Biochemist: The target is a DUF1659 domain-containing protein from Pseudoalteromonas sp.: MASNIKFFEAKATFVYTVGKQQGSITVGAKSSISKNEDDWKISLALQAGQEVSEKLDTVLSAISLSFQSMELMDEDD

The starting nanobody, numbered sequentially along its chain, is: QVQLQESGGGLVQAGGSLRLSCAASERLSDNTAVGWFRQAPGREREFLAQISLSNQLRYYAESVKDRTTISRDNAKNTVYLEMNNLNADDTGIYFCAASRGFFGGNADRYDYWGQGTQVTVSS

In silico complex, binder last:
């Protein structure tokens, strides 16, 4: 039988700031390619920025992010 | 080949601010990320901030997020780093770098590096 396809999954929470508004957002993704912690943080940060932009109806250049926490998960969570 | 040049370094008083510029020798493509790092003597380079040129999202290291701003001036092909409330621990060589096709804070991901500009914070 064929081998299992390995998936790596992470969820991360970021603090965002837009002007004087501050909040947090949690995003997640799966990857078939192994990523180190820094690469996960950055790829999830991009996703978080896009979601904040839509949520607050603002431009990405107005958003700043910083990392708060991350959870690495198995594919069948 | 893209060349990056930092400017704006020098001696700064503690509690003061700095504004560094990173000028690119030619227009950077939109799939480029530009980051700022610094290196204190005897330590490894430390990520400070990054801006993605495709979506202009800004990302900061948590240790400096409250006093640091990265920004871009498309018309001048320049990326800026501003940092306030400086202290002696901010002394070091500041580098800008560009990553073609990547967006990451890991120094190994950056293909082009400037020569660095010395920032020295005095009390």
């Amino acid at each position: 039988m064929a081998s299992n396809i390995k998936f790596f999954e992470a969820k991360a929470t970021f603090v965002y700031t837009v002007g004087k508004q501050q909040g947090s957002i949690t995003v997640g993704a799966k990857s078939s390619i192994s990523k180190n912690e820094d690469d996960w943080k950055i790829s999830l940060a991009l996703q978080a920025g896009q979601e904040v932009s839509e949520k607050l109806d603002t431009v990405l250049s107005a958003i700043s992010l910083s990392f708060q926490s991350m959870e690495l998960m198995d594919e069948d969570d | 080949q893209v060349q990056l040049q930092e400017s704006g370094g020098g001696l700064v008083q503690a509690g003061g601010s700095l504004r560094l510029s990173c000028a690119a020798s030619e227009r950077l493509s939109d799939n480029t990320a530009v980051g700022w790092f610094r290196q204190a003597p005897g330590r490894e380079r430390e990520f400070l901030a990054q801006i993605s040129l495709s979506n202009q999202l800004r990302y900061y290291a948590e240790s400096v997020k409250d006093r640091t701003t990265i920004s871009r001036d498309n018309a001048k092909n320049t990326v800026y780093l501003e940092m306030n409330n400086l202290n002696a621990d901010d002394t070091g060589i500041y580098f800008c770098a560009a990553s073609r096709g990547f967006f990451g804070g890991n120094a190994d991901r950056y293909d082009y590096w400037g020569q660095g500009t010395q920032v020295t914070v005095s009390s």

Structural biologist: All structures and binding effects here are computed predictions; none is measured.

Biochemist: With Asn55Phe and Arg58Ser, is the nanobody a worse binder than at the start?

Structural biologist: Yes, it is predicted to bind far worse. In the binder's CDR2, Asn55 originally rests against target Leu60, while Arg58 hydrogen-bonds to the target backbone at Ser61 and Leu65. The mutant cannot be placed reliably, and neither substitution can be blamed alone.

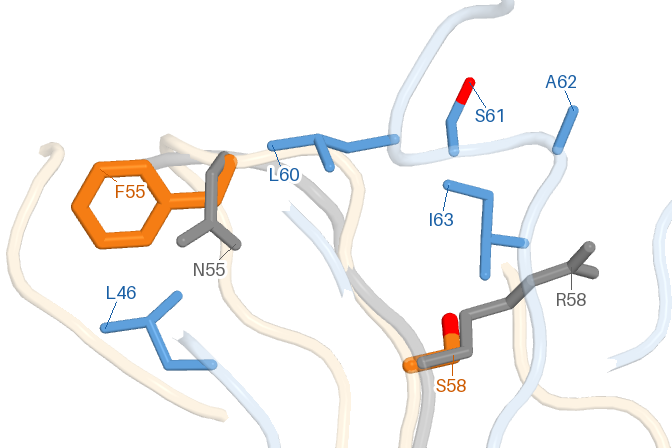
Asn55Phe and Arg58Ser overlaid on the starting pose near target Leu60 and Ser61, with old side chains gray, new ones orange and target residues blue. Here and below, any dashes link polar atoms that lie close in one sampled model; the description keeps to bonds found in a majority of the models.

Biochemist: Is the Tyr59Arg, Phe103Pro mutant worth pursuing?

Structural biologist: No, modelled binding is much worse. Binder Tyr59 lies against target Phe14, Leu65 and Ser66, and Phe103 in CDR3 against target Ile42. No dependable pose survives, perhaps because arginine brings charge to a largely hydrophobic patch.

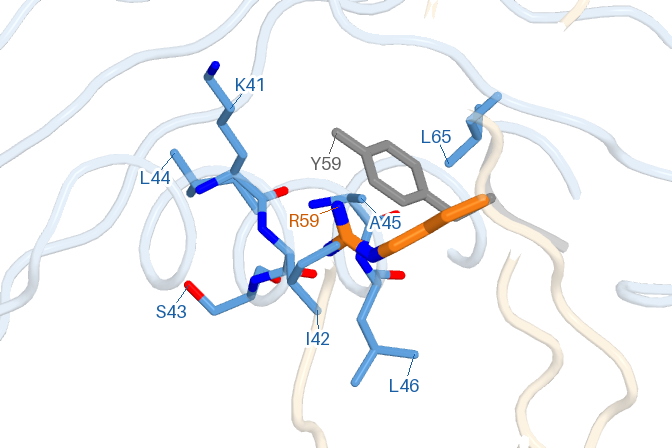
Tyr59Arg overlaid on the starting pose near target Ile42, Ala45 and Leu65.

Biochemist: What is the expected outcome of Gln56Gly?

Structural biologist: Likely much improved, so it becomes the incumbent. The CDR2 glutamine leans on target Ser61, whereas glycine only grazes Leu60, Ser61 and Ile63. Glycine's flexibility may let the loop settle against the target strand, where binder Arg58 now also forms a backbone hydrogen bond with Ile63.

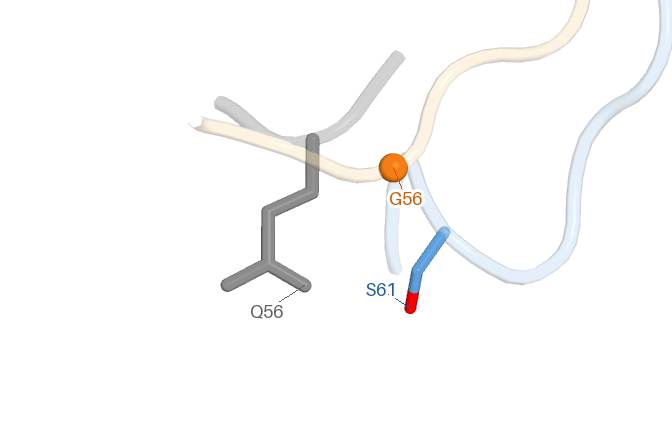
Gln56Gly beside target Ser61.

Biochemist: True or false: Arg58Phe with Asn106Trp weakens binding.

Structural biologist: True, the predicted drop is large. Binder Arg58 runs along target Ile63, Ser64 and Leu65, and Asn106 in CDR3 hydrogen-bonds to target Asp38. With bulky aromatics replacing both polar residues, no credible complex emerges.

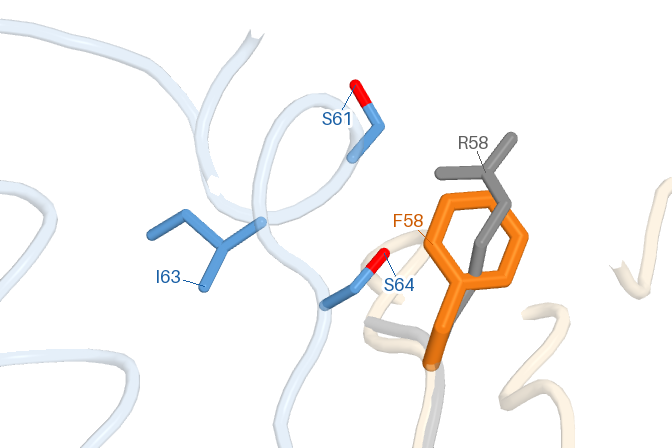
Arg58Phe overlaid on the incumbent's pose near target Ser61, Ile63 and Ser64.

Biochemist: Do Arg58Thr and Tyr59Gln make a better binder?

Structural biologist: No, a far worse one in the prediction, with no trustworthy placement. Threonine probably cannot reach the backbone of target Ser61, and glutamine lacks the ring that covers target Phe14, Leu65 and Phe67.

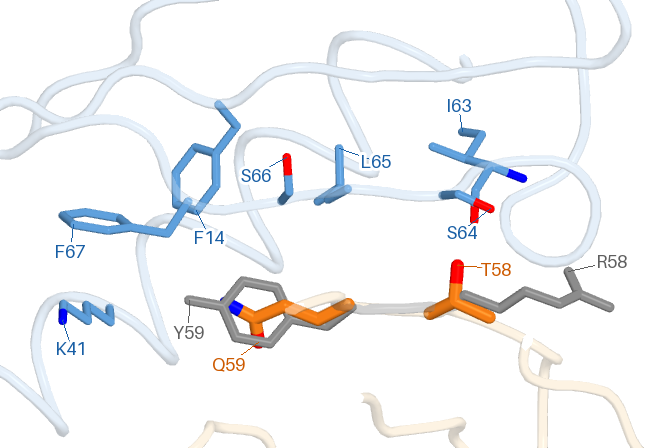
Arg58Thr and Tyr59Gln overlaid on the incumbent's pose near target Phe14, Ser64 and Leu65.

Biochemist: Gain, loss or no change from Ala33Thr?

Structural biologist: No appreciable change is predicted, so the incumbent stays. This CDR1 position has no lasting target contact either way. New packing elsewhere, binder Leu57 on target Gly49 and binder Tyr59 on target Ala45, brings no evident benefit.

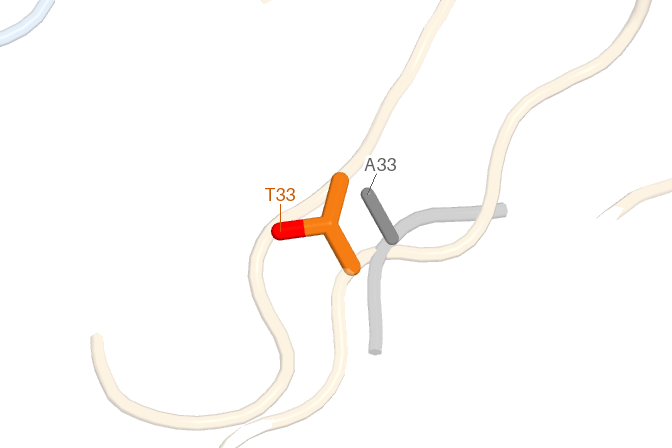
Ala33Thr, with no target residue close enough to draw.

Biochemist: Is the nanobody a worse binder after Leu57His?

Structural biologist: Yes, computed binding is far worse. This CDR2 leucine nestles among target Leu46, Ile63 and Leu65. The mutant finds no convincing pose, suggesting that a polar ring fits poorly among those aliphatic side chains.

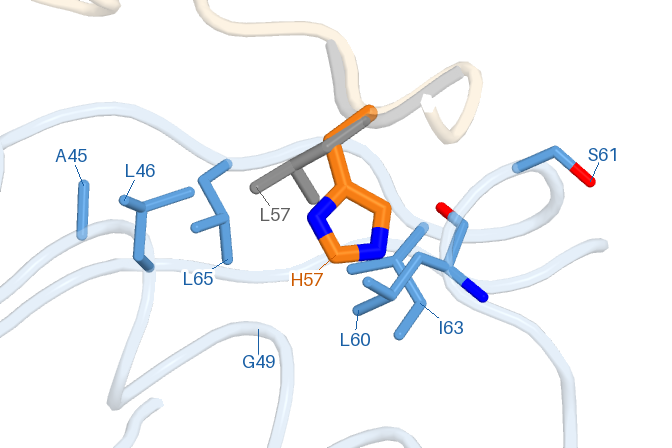
Leu57His overlaid on the incumbent's pose near target Leu46, Ile63 and Leu65.

Biochemist: Is Arg58Tyr with Phe103Asn worth pursuing?

Structural biologist: No, predicted binding falls sharply and the pose becomes uncertain. Binder Phe103 only brushes target Ile42, so losing arginine's hydrogen bond to target Ser61 seems the likelier cause, though the pair cannot establish that.

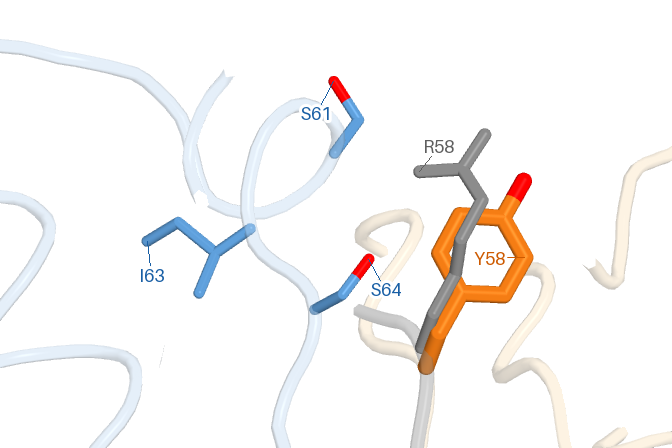
Arg58Tyr overlaid on the incumbent's pose near target Ser61, Ile63 and Ser64.

Biochemist: What should I expect from Tyr59Phe with Arg109Gly?

Structural biologist: Binding is likely impaired relative to the incumbent. Phenylalanine keeps tyrosine's contacts with target Phe14, Leu65, Ser66 and Phe67, but glycine removes CDR3's salt bridge to target Asp39. The lost charge pair is a plausible cause, although the missing hydroxyl could matter too.

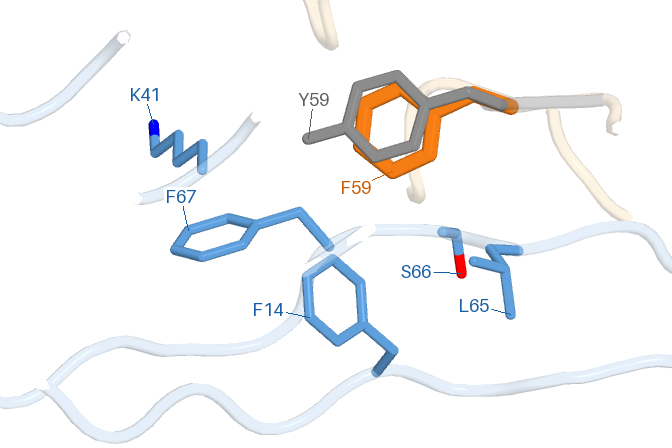
Tyr59Phe beside target Phe14, Leu65 and Phe67.

Biochemist: True or false: Thr32Tyr with Phe103Ser weakens binding.

Structural biologist: False, predicted binding strengthens, and this becomes the incumbent. Before and after, binder position 32 has no stable target contact and 103 only skims target Ile42. Elsewhere, binder Tyr59 trades target Phe67 for Ala45, binder Arg109 gains packing against Ile42, and binder Asn106 loses its hydrogen bond to target Asp38. The benefit may come from this resettling, with neither substitution isolated.

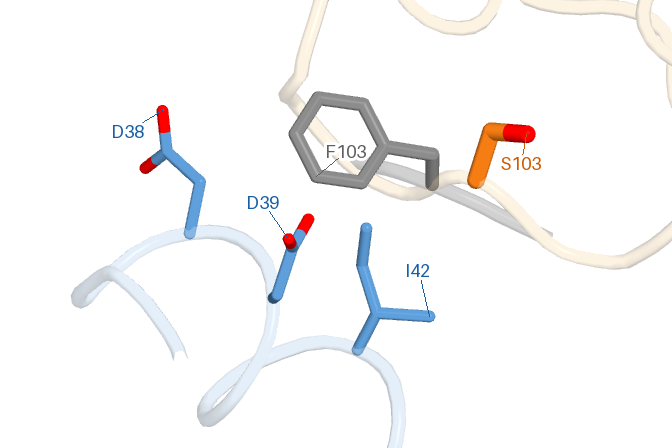
Phe103Ser near target Asp38, Asp39 and Ile42.

Biochemist: Does Asn55Lys make a better binder?

Structural biologist: No, a worse one, as modelled. Lysine retains asparagine's packing against target Leu60 and its backbone hydrogen bond with Ser61, so the contacts don't explain the decline.

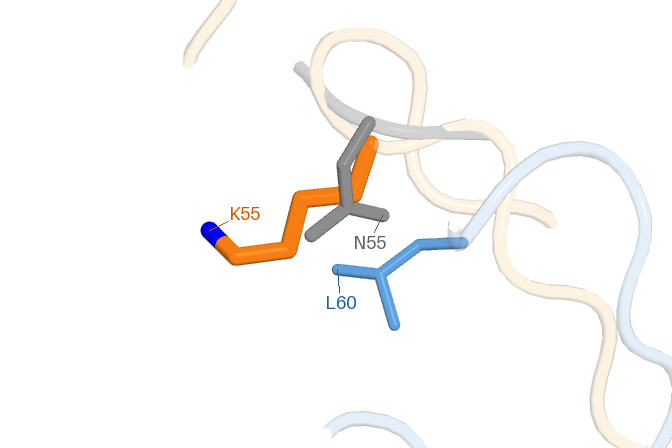
Asn55Lys beside target Leu60.

Biochemist: Gain, loss or no change from Asn55Trp with Leu57Asp?

Structural biologist: A large predicted loss, with no reliable binding geometry. Aspartate would put a charge where leucine meets the hydrophobic target residues Ile63 and Leu65, which is probably costly. Tryptophan may also crowd target Leu60.

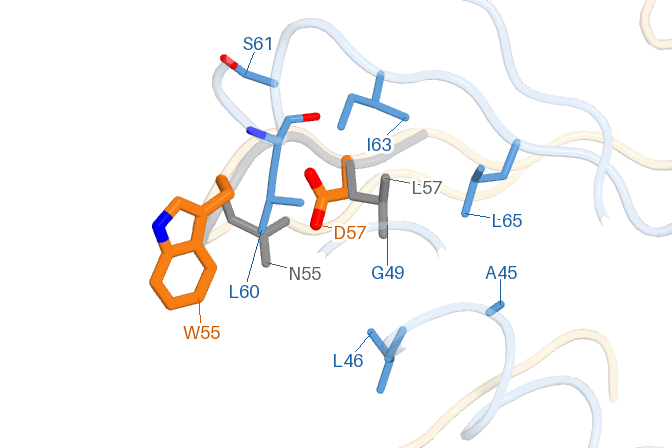
Asn55Trp and Leu57Asp overlaid on the incumbent's pose near target Leu60, Ile63 and Leu65.

Biochemist: Does Asp30Ser leave a worse binder than the incumbent?

Structural biologist: No, it is expected to bind about the same. Neither side chain at this CDR1 position engages the target consistently, and the incumbent stays.

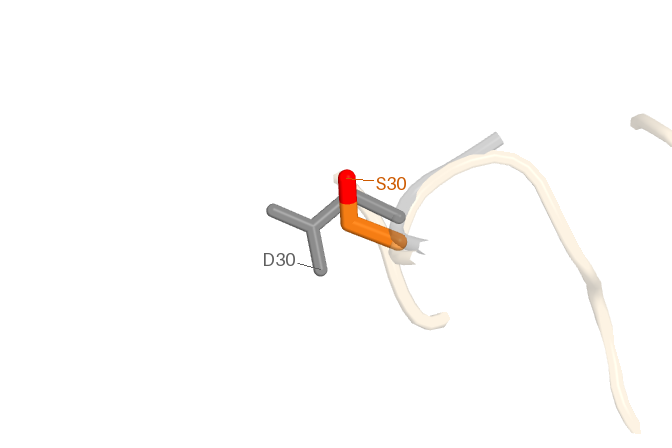
Asp30Ser, with no target residue within drawing range.

Biochemist: Is Gly101Lys worth pursuing?

Structural biologist: Not for binding, which is essentially unchanged in the prediction. Neither residue at this CDR3 position holds a target contact. Binder Tyr59 regains target Phe67 and binder Asn106 its bond to target Asp38, but binder Phe102 leaves target Ile42 and Ala45. These shifts may cancel.

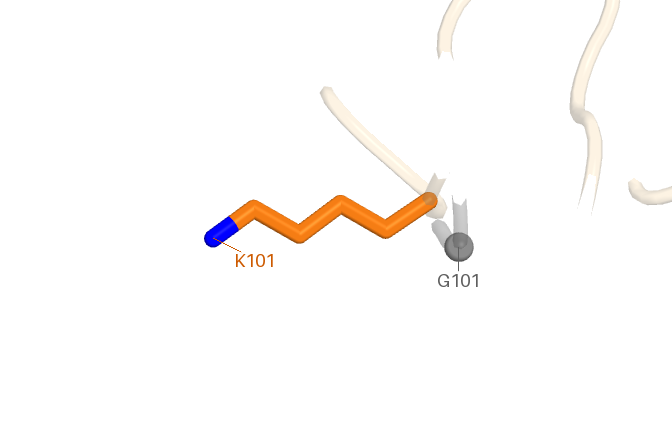
Gly101Lys, with no target residue near enough to show.

Biochemist: What is the expected outcome of Asp30Ser with Ala107Pro?

Structural biologist: Likely improved, and both carry forward into the incumbent. Neither position steadily touches the target before or after, but binder Asn106 recovers its hydrogen bond to target Asp38. Since Asp30Ser alone is neutral, the proline appears to matter, perhaps by stiffening CDR3 beside Asn106.

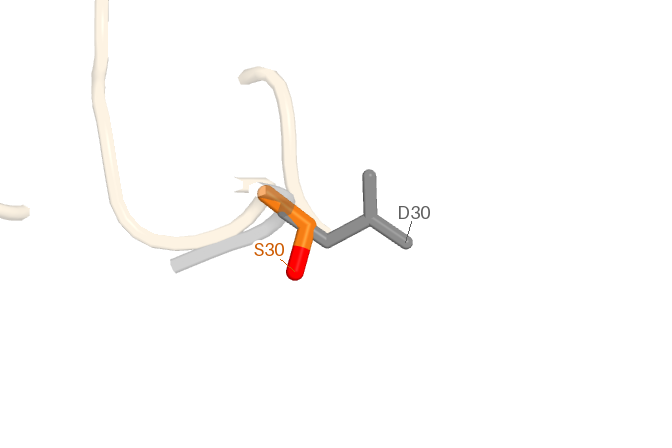
Asp30Ser in the double mutant, with no target residue close enough to draw.

Biochemist: True or false: Tyr59Glu with Ser103Asp weakens binding.

Structural biologist: True, computed binding is much weaker, without a well-defined pose. Glutamate replaces the ring lying on target Phe14, Ala45, Leu65 and Phe67 with a charge. Aspartate, replacing a serine that grazes target Ile42, may be repelled by that helix's Asp38 and Asp39.

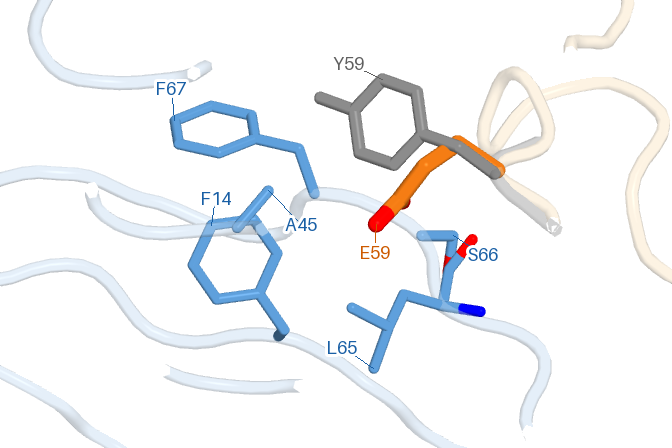
Tyr59Glu overlaid on the incumbent's pose near target Phe14, Ala45, Leu65 and Phe67.

Biochemist: Do Arg58Lys and Asn106Arg make a better binder?

Structural biologist: No, a worse one is predicted. Lysine preserves binder Arg58's contacts, including the bond to target Ser61. Binder Arg106 still touches target Asp38 but lacks the hydrogen bond, while binder Phe102 and Arg109 lose target Ala45 and Ile42, respectively. That suggests the trouble lies in CDR3.

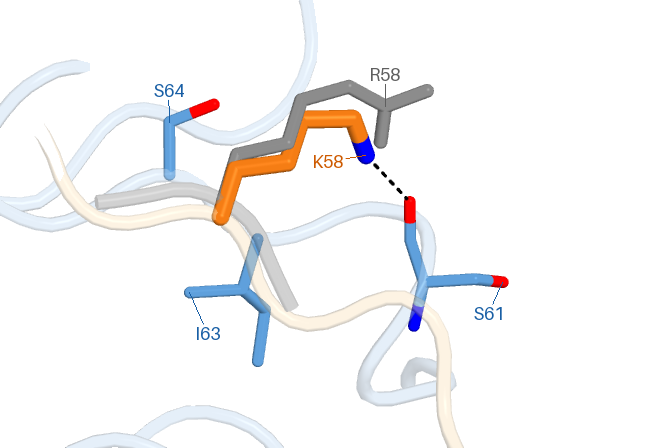
Arg58Lys beside target Ser61, Ile63 and Ser64.

Biochemist: Gain, loss or no change from Ser103Gly with Asn106Arg?

Structural biologist: A predicted loss. Glycine, like serine, scarcely meets target Ile42. Arginine gains a salt bridge to target Asp39 but again forfeits the hydrogen bond to Asp38. Asparagine's fit may matter more than added charge, though glycine could also loosen the loop.

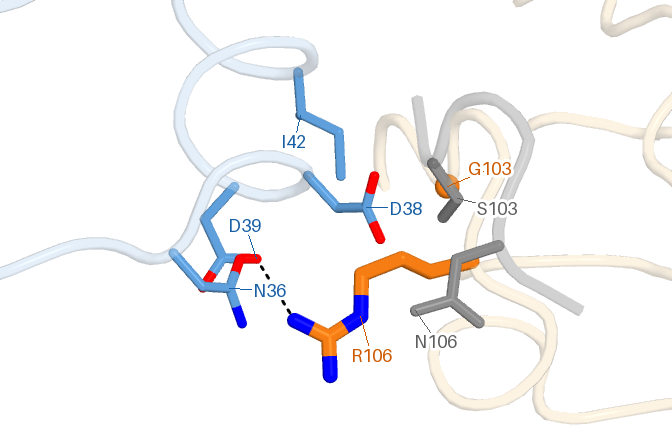
Ser103Gly and Asn106Arg near target Asp38, Asp39 and Ile42.

Biochemist: Which design is best overall?

Structural biologist: The one carrying Asp30Ser, Thr32Tyr, Gln56Gly, Phe103Ser and Ala107Pro, predicted to bind far better than the start: QVQLQESGGGLVQAGGSLRLSCAASERLSSNYAVGWFRQAPGREREFLAQISLSNGLRYYAESVKDRTTISRDNAKNTVYLEMNNLNADDTGIYFCAASRGFSGGNPDRYDYWGQGTQVTVSS

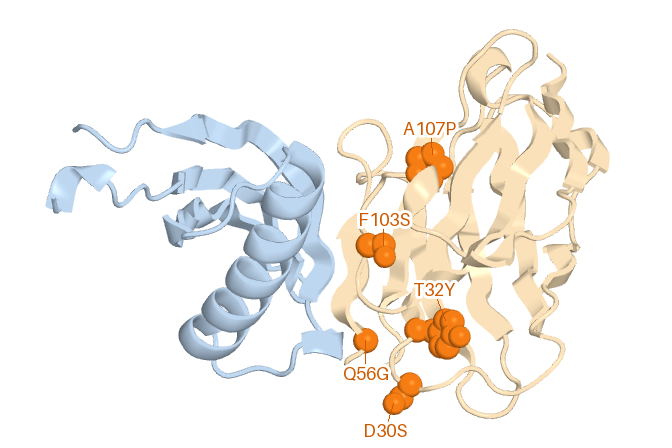
The final complex, with the target pale blue, the binder pale orange and side chains that differ from the start as orange spheres.

Biochemist: What does this target want from a binder?

Structural biologist: The predictions favor a CDR2 that pairs its backbone with the target strand at Ile63 and Leu65, extended by framework Tyr60, with binder Glu62 and Lys65 meeting target Ser66. Within CDR2 they favor asparagine at 55, glycine at 56, an aliphatic side chain at 57, a long hydrogen-bond donor at 58 and an aromatic ring at 59.

In CDR3 they favor hydrophobic Phe102 against target Ile42, Ala45 and Leu46, Asn106 bonding to target Asp38 with proline next in the loop, and positively charged Arg109 opposite target Asp39. They disfavor polar or charged replacements at binder 57 and 59, short or aromatic residues at 58, and larger ones at 55 and 106. Most of these preferences rest on paired substitutions or contacts alone; Gln56Gly, Leu57His and Asn55Lys give the most direct evidence.